How does a protein grip a helical surface covered in charged and polar side chains? Water already solvates those groups, so a binder must repay whatever hydration it strips away. The surface here belonged to a four helix bundle protein from Flavobacteriaceae, and the binder was a nanobody.

The target sequence: MDYKKLDAWKHGFELVSLIYDETKSYPSEEIYGLVSQMRRSAVSIVSNIAEGSSRNSFKDYYRFIEIAYGSTVELETQVLISIRLGYLKSDSILEEITQLKKLLNGLKRYLKTKF

The starting nanobody: DVQLVESGGGLVQPGGSLRLSCAASGRTVSDYSMGWFRQAPGKAREFVVAIRYNGKTDDAVSLEGRFTISRDNAKNTVYLQINSLRPEDTAVYYCASTTAFLERHLRNPEKYSYWGQGTLVTVSS

Here is the predicted structure of the unmutated complex.
Amino acid sequence: MDYKKLDAWKHGFELVSLIYDETKSYPSEEIYGLVSQMRRSAVSIVSNIAEGSSRNSFKDYYRFIEIAYGSTVELETQVLISIRLGYLKSDSILEEITQLKKLLNGLKRYLKTKF
Amino acid sequence: DVQLVESGGGLVQPGGSLRLSCAASGRTVSDYSMGWFRQAPGKAREFVVAIRYNGKTDDAVSLEGRFTISRDNAKNTVYLQINSLRPEDTAVYYCASTTAFLERHLRNPEKYSYWGQGTLVTVSS
């Protein structure tokens, strides 16, 4: 299955770029803190979608999409922390995260029909 | 099975106006970014305007605001309003859809996964 055609993967891939762009302006003391953690969480989303698509069973695939969703919630929390600390001035990342959750939930529902 | 179908092209006089339509199926236009591109004979496909799933719009500065995108979610349709038409606006106009949302990506035709067949706009000289 070509994961690069999945809407969830494509949207997540776009979100990685946004996170890298937005974290460039964070204070230097965050390089090994929030910057590193947020970039890791963002990359983990798309990595788990891709890995799930390579699995032999739909149950395993579904499990990796659940991990991707968990990374999405982790990133959401890190974005909320960034807003509270004044590192982010806009809620636009949260809009993208909400859209990604919708796409991941759609993928989870699809996969569940294949058990 | 995403399908985009453009309509509304035709022959118009300079200074006139035209509204193009892009009817979508297999994809809800308010859940994705939608763009209009155009291609004049012998030229590369050129970005005109885009609307993001959240309603924000981005247009080509060189077109001086003469091109306005809108959408009607009830009809699952995106529109391109073209005003003050000029002979250089003669082109095939394409509707396209993408999951991208970064401005630099919306301007790039390679970031669009689904394309309509195009509708010809001819501005008489």

Both chains are numbered sequentially, with no antibody scheme. All the structures and outcomes are model predictions, untested by experiment.

At the outset, the nanobody's CDR3 loop lay across target residues Lys10, His11, Glu14, Leu15 and Leu18. CDR1 reached the target's Asp7 and Gln99, and CDR2 its Glu95 and Glu96. Each mutant was built on the running best and compared with it.

## Mutant 1

The predicted effect of Phe101Leu/Leu102Phe on binding was severely detrimental. The binder's Phe101 had nestled among target His11, Glu14, Leu15, Leu18 and Glu96, with Leu102 against Glu14 and Leu18. Swapping them left no reliable pose, suggesting that shape mattered beyond hydrophobicity.

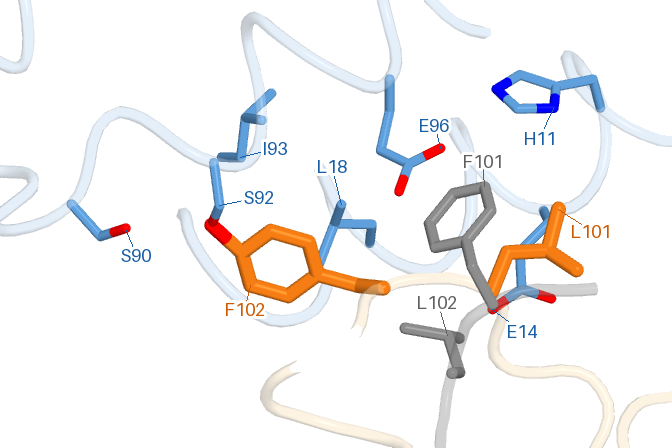
Phe101Leu/Leu102Phe near target His11, Glu14, Leu18 and Glu96, with old side chains gray, new ones orange and target residues blue. The close-ups each come from a single predicted structure, whose polar contacts are dashed; some don't hold up in repeat predictions, and the text doesn't count them.

## Mutant 2

In the Thr99Val/Ser113Asp variant, predicted recognition of the target was better. In CDR3, valine kept threonine's packing against target Asp7 and Lys10, while aspartate turned a hydrogen bond to Lys10 into a salt bridge. Charge pairing plausibly helped, though the mutations came together. This became the running best.

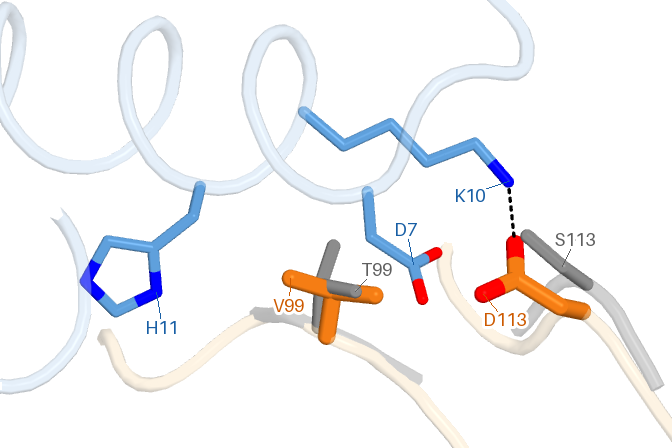
Thr99Val/Ser113Asp beside target Asp7, Lys10 and His11.

## Mutant 3

Asp58Val/Ala100Ile left the nanobody a stronger predicted binder, and both mutations were kept. Ala100 had only grazed target Glu14, whereas isoleucine packed against it, presumably filling spare room. Position 58 in CDR2 made no lasting contact either way. Elsewhere, the binder's Arg52 gained a salt bridge to target Glu96, and its Val99 a backbone hydrogen bond to His11.

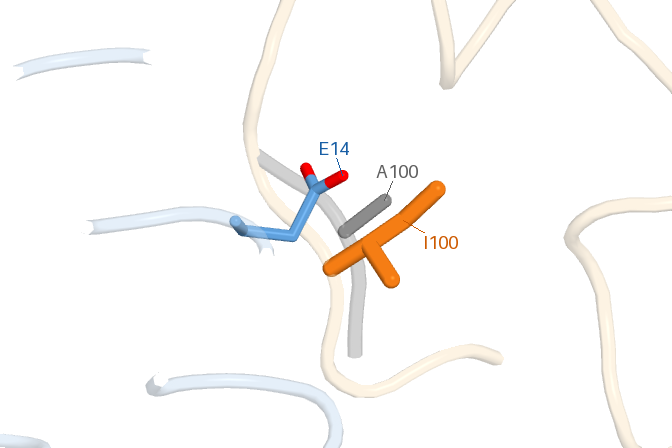
Ala100Ile beside target Glu14.

## Mutant 4

The computed effect of Tyr53Ser/Leu102Pro was strongly detrimental, and no credible complex emerged. In CDR2, Tyr53 had hydrogen-bonded to target Glu95 and Glu96 and rested on Glu96 and Gln99. Serine offered far less surface, while proline, lacking an amide hydrogen, may have broken the backbone bond from position 102 to target Glu14.

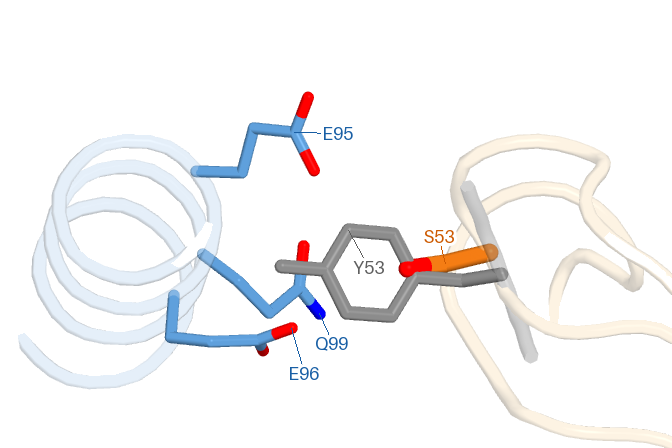
Tyr53Ser near target Glu95, Glu96 and Gln99.

## Mutant 5

In the Tyr32Ala/Leu102Trp variant, modelled recognition was much poorer. Alanine lost the CDR1 tyrosine's hydrogen bond to target Asp7. Tryptophan held on to target Glu14 but traded Leu18 for Ser17 and Asp21, a more polar and probably less suitable neighbourhood. The binder's Tyr53 also stopped packing against Glu96.

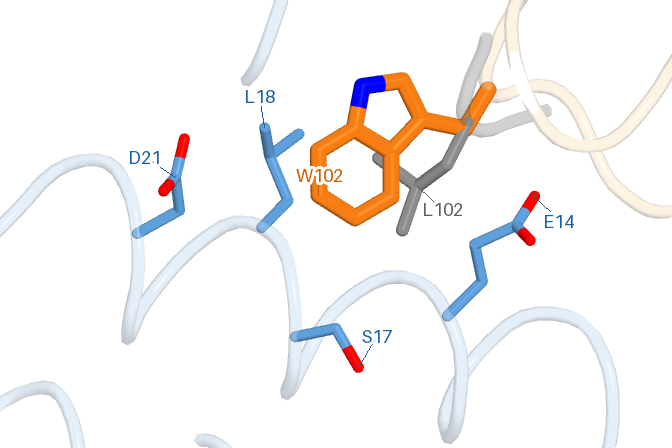
Leu102Trp among target Glu14, Ser17, Leu18 and Asp21.

## Mutant 6

Val99Thr/Ile100Leu made the nanobody a weaker predicted binder. Threonine still touched target Lys10 but gave up the packing on Asp7 and the backbone bond to His11. Leucine stayed against target Glu14, yet the binder's Arg52 lost its salt bridge, hinting at a wider shift.

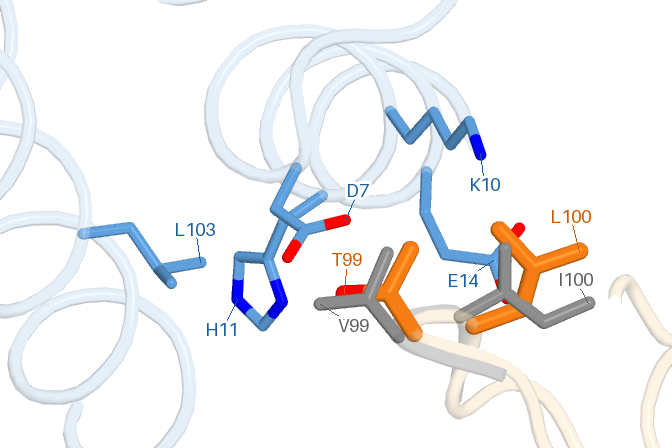
Val99Thr/Ile100Leu near target Asp7, Lys10, His11 and Glu14.

## Mutant 7

The effect of Val99Thr/Ile100Ala on predicted binding was detrimental. This time threonine retained only target Asp7, and alanine scarcely reached Glu14. Both threonine mutants pointed toward valine at 99, although each also removed Ile100.

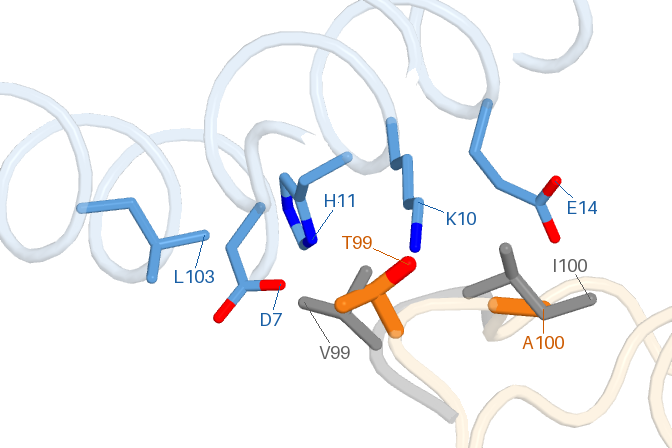
Val99Thr/Ile100Ala near target Asp7, Lys10, His11 and Glu14.

## Mutant 8

In the Arg27Lys/Arg52Ser variant, computed recognition was poorer. Arg27 in CDR1 had formed a salt bridge with target Asp7, and Arg52 in CDR2 with Glu96. Neither replacement made a stable contact, so keeping a positive charge at 27 was not enough to preserve its bridge.

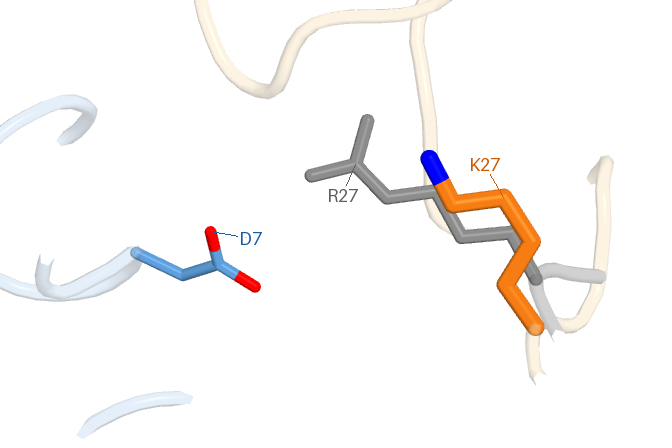
Arg27Lys near target Asp7.

## Mutant 9

Arg52Lys/Tyr53Met left the nanobody a stronger binder in the model, and became the running best. Lysine dropped the salt bridge to target Glu96, methionine gave up tyrosine's hydrogen bonds, and the binder's Tyr32 let go of Asp7. Methionine, however, packed against target Glu95 as well as Glu96 and Gln99. Its flexible chain may have fitted their aliphatic stems well enough to outweigh those losses.

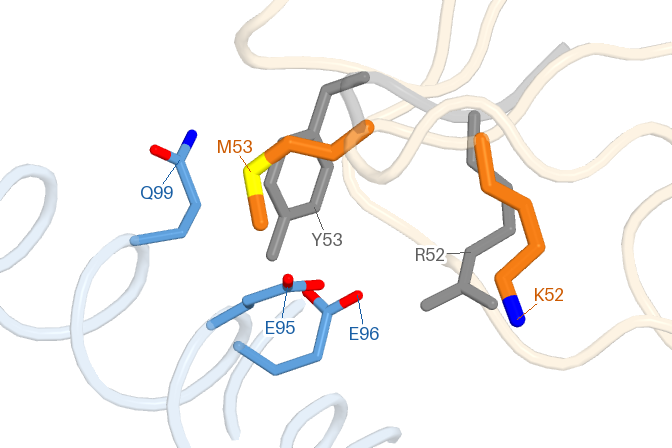
Arg52Lys/Tyr53Met near target Glu95, Glu96 and Gln99.

## Mutant 10

The predicted effect of Asn54Gly/Leu102Phe was strongly detrimental. Position 54 in CDR2 only brushed the target before and after. Phenylalanine kept leucine's contacts and added target Ser17, but the binder's Arg104 lost its bridge to Asp21 and His105 its packing on Glu14. The ring may have displaced the neighbouring stretch of CDR3.

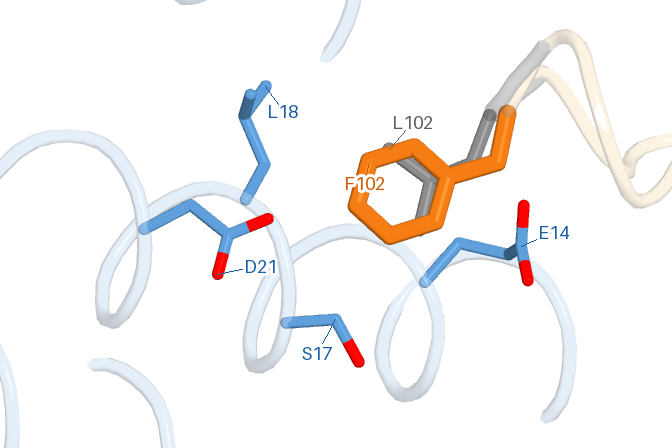
Leu102Phe among target Glu14, Ser17, Leu18 and Asp21.

## Mutant 11

In the Val29Ile/Tyr32Leu variant, predicted recognition was intact but no better, so the running best stood. In CDR1, position 29 made no lasting contact, and leucine lost only tyrosine's glancing touch on target Gln99 and Leu103. The binder's Met53 also came off Glu95, at little apparent cost.

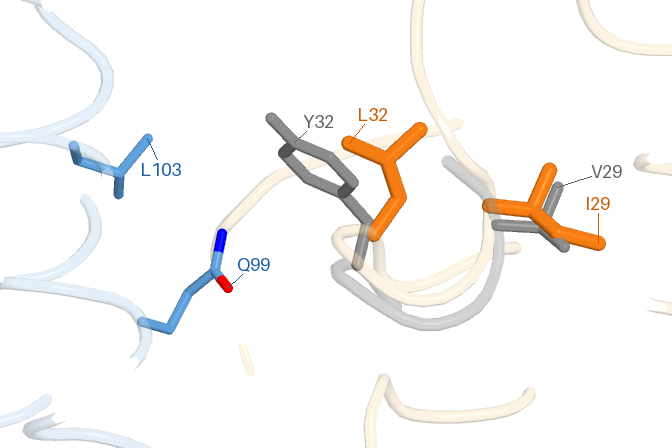
Val29Ile/Tyr32Leu near target Gln99 and Leu103.

## Mutant 12

Val99Leu/Asp113Ser left the nanobody a far weaker predicted binder, with no dependable pose. Serine removed the charge that paired with target Lys10. The starting design had docked with that serine, however, so the longer leucine may have crowded valine's place against target Asp7 and Lys10.

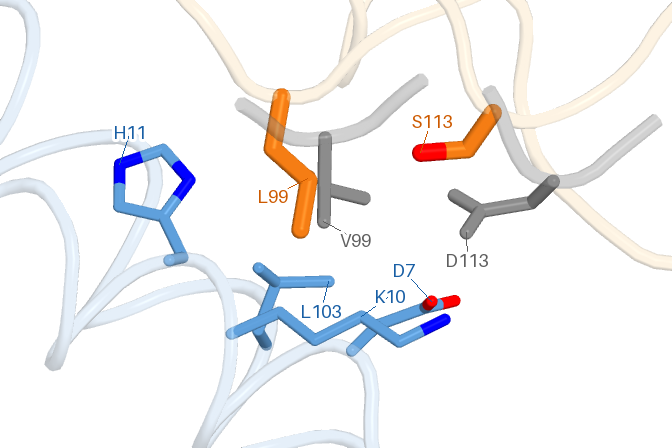
Val99Leu/Asp113Ser near target Asp7, Lys10 and His11.

## Mutant 13

The modelled effect of Ile100Leu/Phe101Val was severely detrimental, and the complex could not be placed with confidence. Leucine at 100 had still reached target Glu14 in mutant 6. Suspicion therefore fell on valine, probably too short to span target His11, Leu15, Leu18 and Glu96 as the ring had.

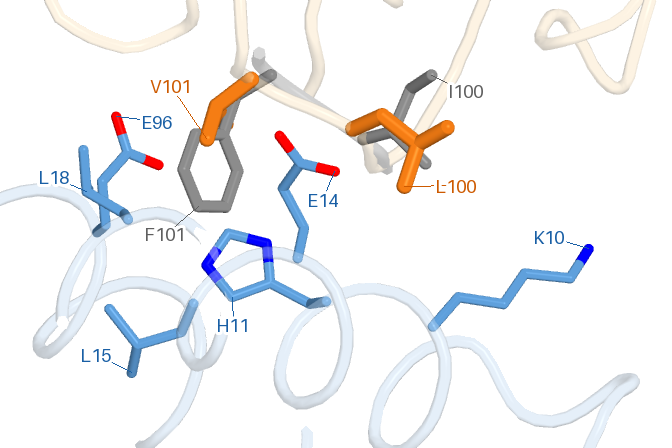
Ile100Leu/Phe101Val near target His11, Glu14, Leu15, Leu18 and Glu96.

## Mutant 14

In the Asp31Asn/Arg104Lys variant, computed recognition was essentially unchanged, and the mutations were not kept. Asparagine in CDR1 retained the backbone bond to target Gln99 but lost the salt bridge to Lys102, while lysine in CDR3 lost the bridge to target Asp21. Perhaps water competed so well that these pairs contributed little.

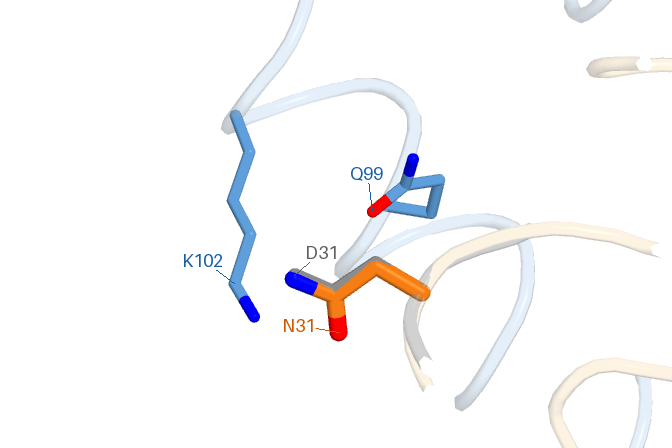
Asp31Asn beside target Gln99 and Lys102.

## Mutant 15

Met53Tyr/Asp113Ser made the nanobody a weaker predicted binder. Tyrosine regained its hydrogen bond to target Glu96 and touched His11, but lacked methionine's packing on Glu95. Serine reduced the salt bridge with target Lys10 to a hydrogen bond. Either reversion could have been responsible.

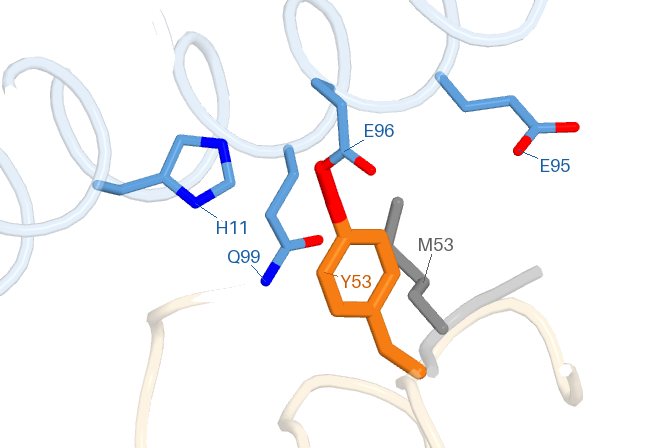
Met53Tyr near target His11, Glu95, Glu96 and Gln99.

## Mutant 16

The predicted effect of Val99Asp/Ile100Lys was strongly detrimental, leaving no trustworthy pose. Aspartate near target Lys10 and lysine near Glu14 might look complementary. But both replaced nonpolar packing with charges that are costly to dehydrate, and the aspartate may also have been repelled by target Asp7.

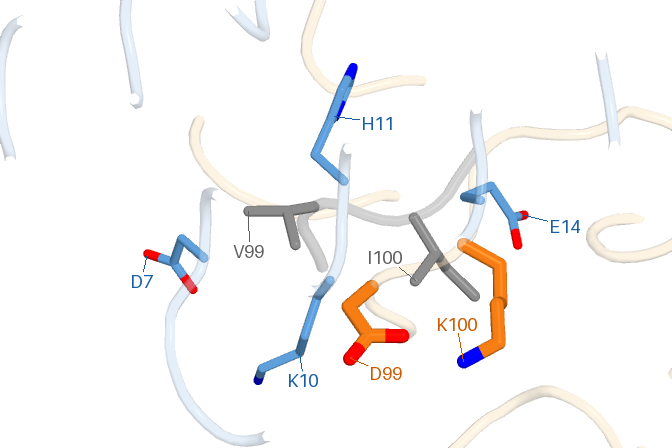
Val99Asp/Ile100Lys near target Asp7, Lys10, His11 and Glu14.

## Mutant 17

In the Val58Ile/Leu102Phe variant, modelled recognition was much poorer. Position 58 stayed out of steady contact. Phenylalanine kept the backbone bond to target Glu14 but packed only on Ser17 and Leu18, and the binder's Arg104 again lost Asp21. That bridge had seemed dispensable in mutant 14, so the ring's poor fit was the likelier cause.

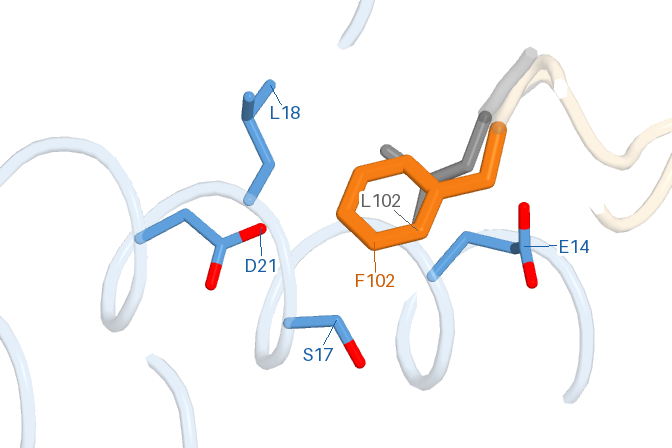
Leu102Phe near target Glu14, Ser17, Leu18 and Asp21.

## What the target wanted

The best design overall was mutant 9, carrying Arg52Lys/Tyr53Met/Asp58Val/Thr99Val/Ala100Ile/Ser113Asp. It was predicted to bind far better than the start, with moderate confidence in its modelled interface.

Its sequence: DVQLVESGGGLVQPGGSLRLSCAASGRTVSDYSMGWFRQAPGKAREFVVAIKMNGKTVDAVSLEGRFTISRDNAKNTVYLQINSLRPEDTAVYYCASTVIFLERHLRNPEKYDYWGQGTLVTVSS

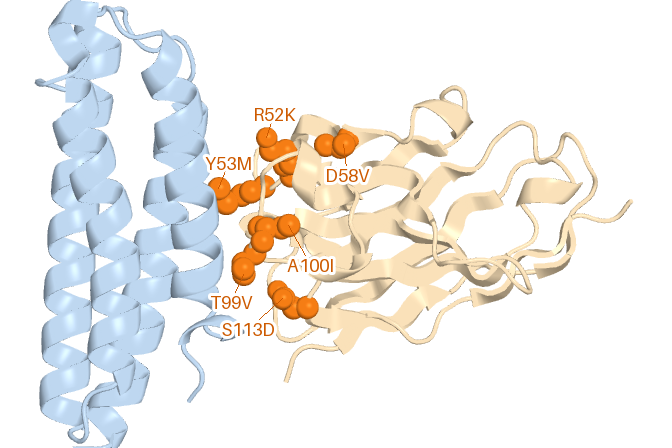
The final complex, with the target pale blue, the binder pale orange and side chains that differ from the start as orange spheres.

For all the target's polarity, the predictions favored a closely fitted nonpolar stretch of CDR3. That meant compact valine at 99 against target Asp7 and Lys10, isoleucine at 100 against Glu14, a phenylalanine ring at 101 reaching Leu15 and Leu18, and leucine at 102. The backbones of 101 and 102, along with the binder's His105, hydrogen-bonded to target Glu14.

Around this core, they favored flexible methionine at 53 over target Glu95, Glu96 and Gln99, aspartate at 113 facing Lys10, and arginine at 27 facing Asp7. The binder's salt bridges from 31, 52 and 104 appeared expendable.

Since mutations always came in pairs, these preferences remain inferences. The predictions argued against charges at 99 and 100, a longer side chain at 99, a smaller one at 101, and aromatics or proline at 102.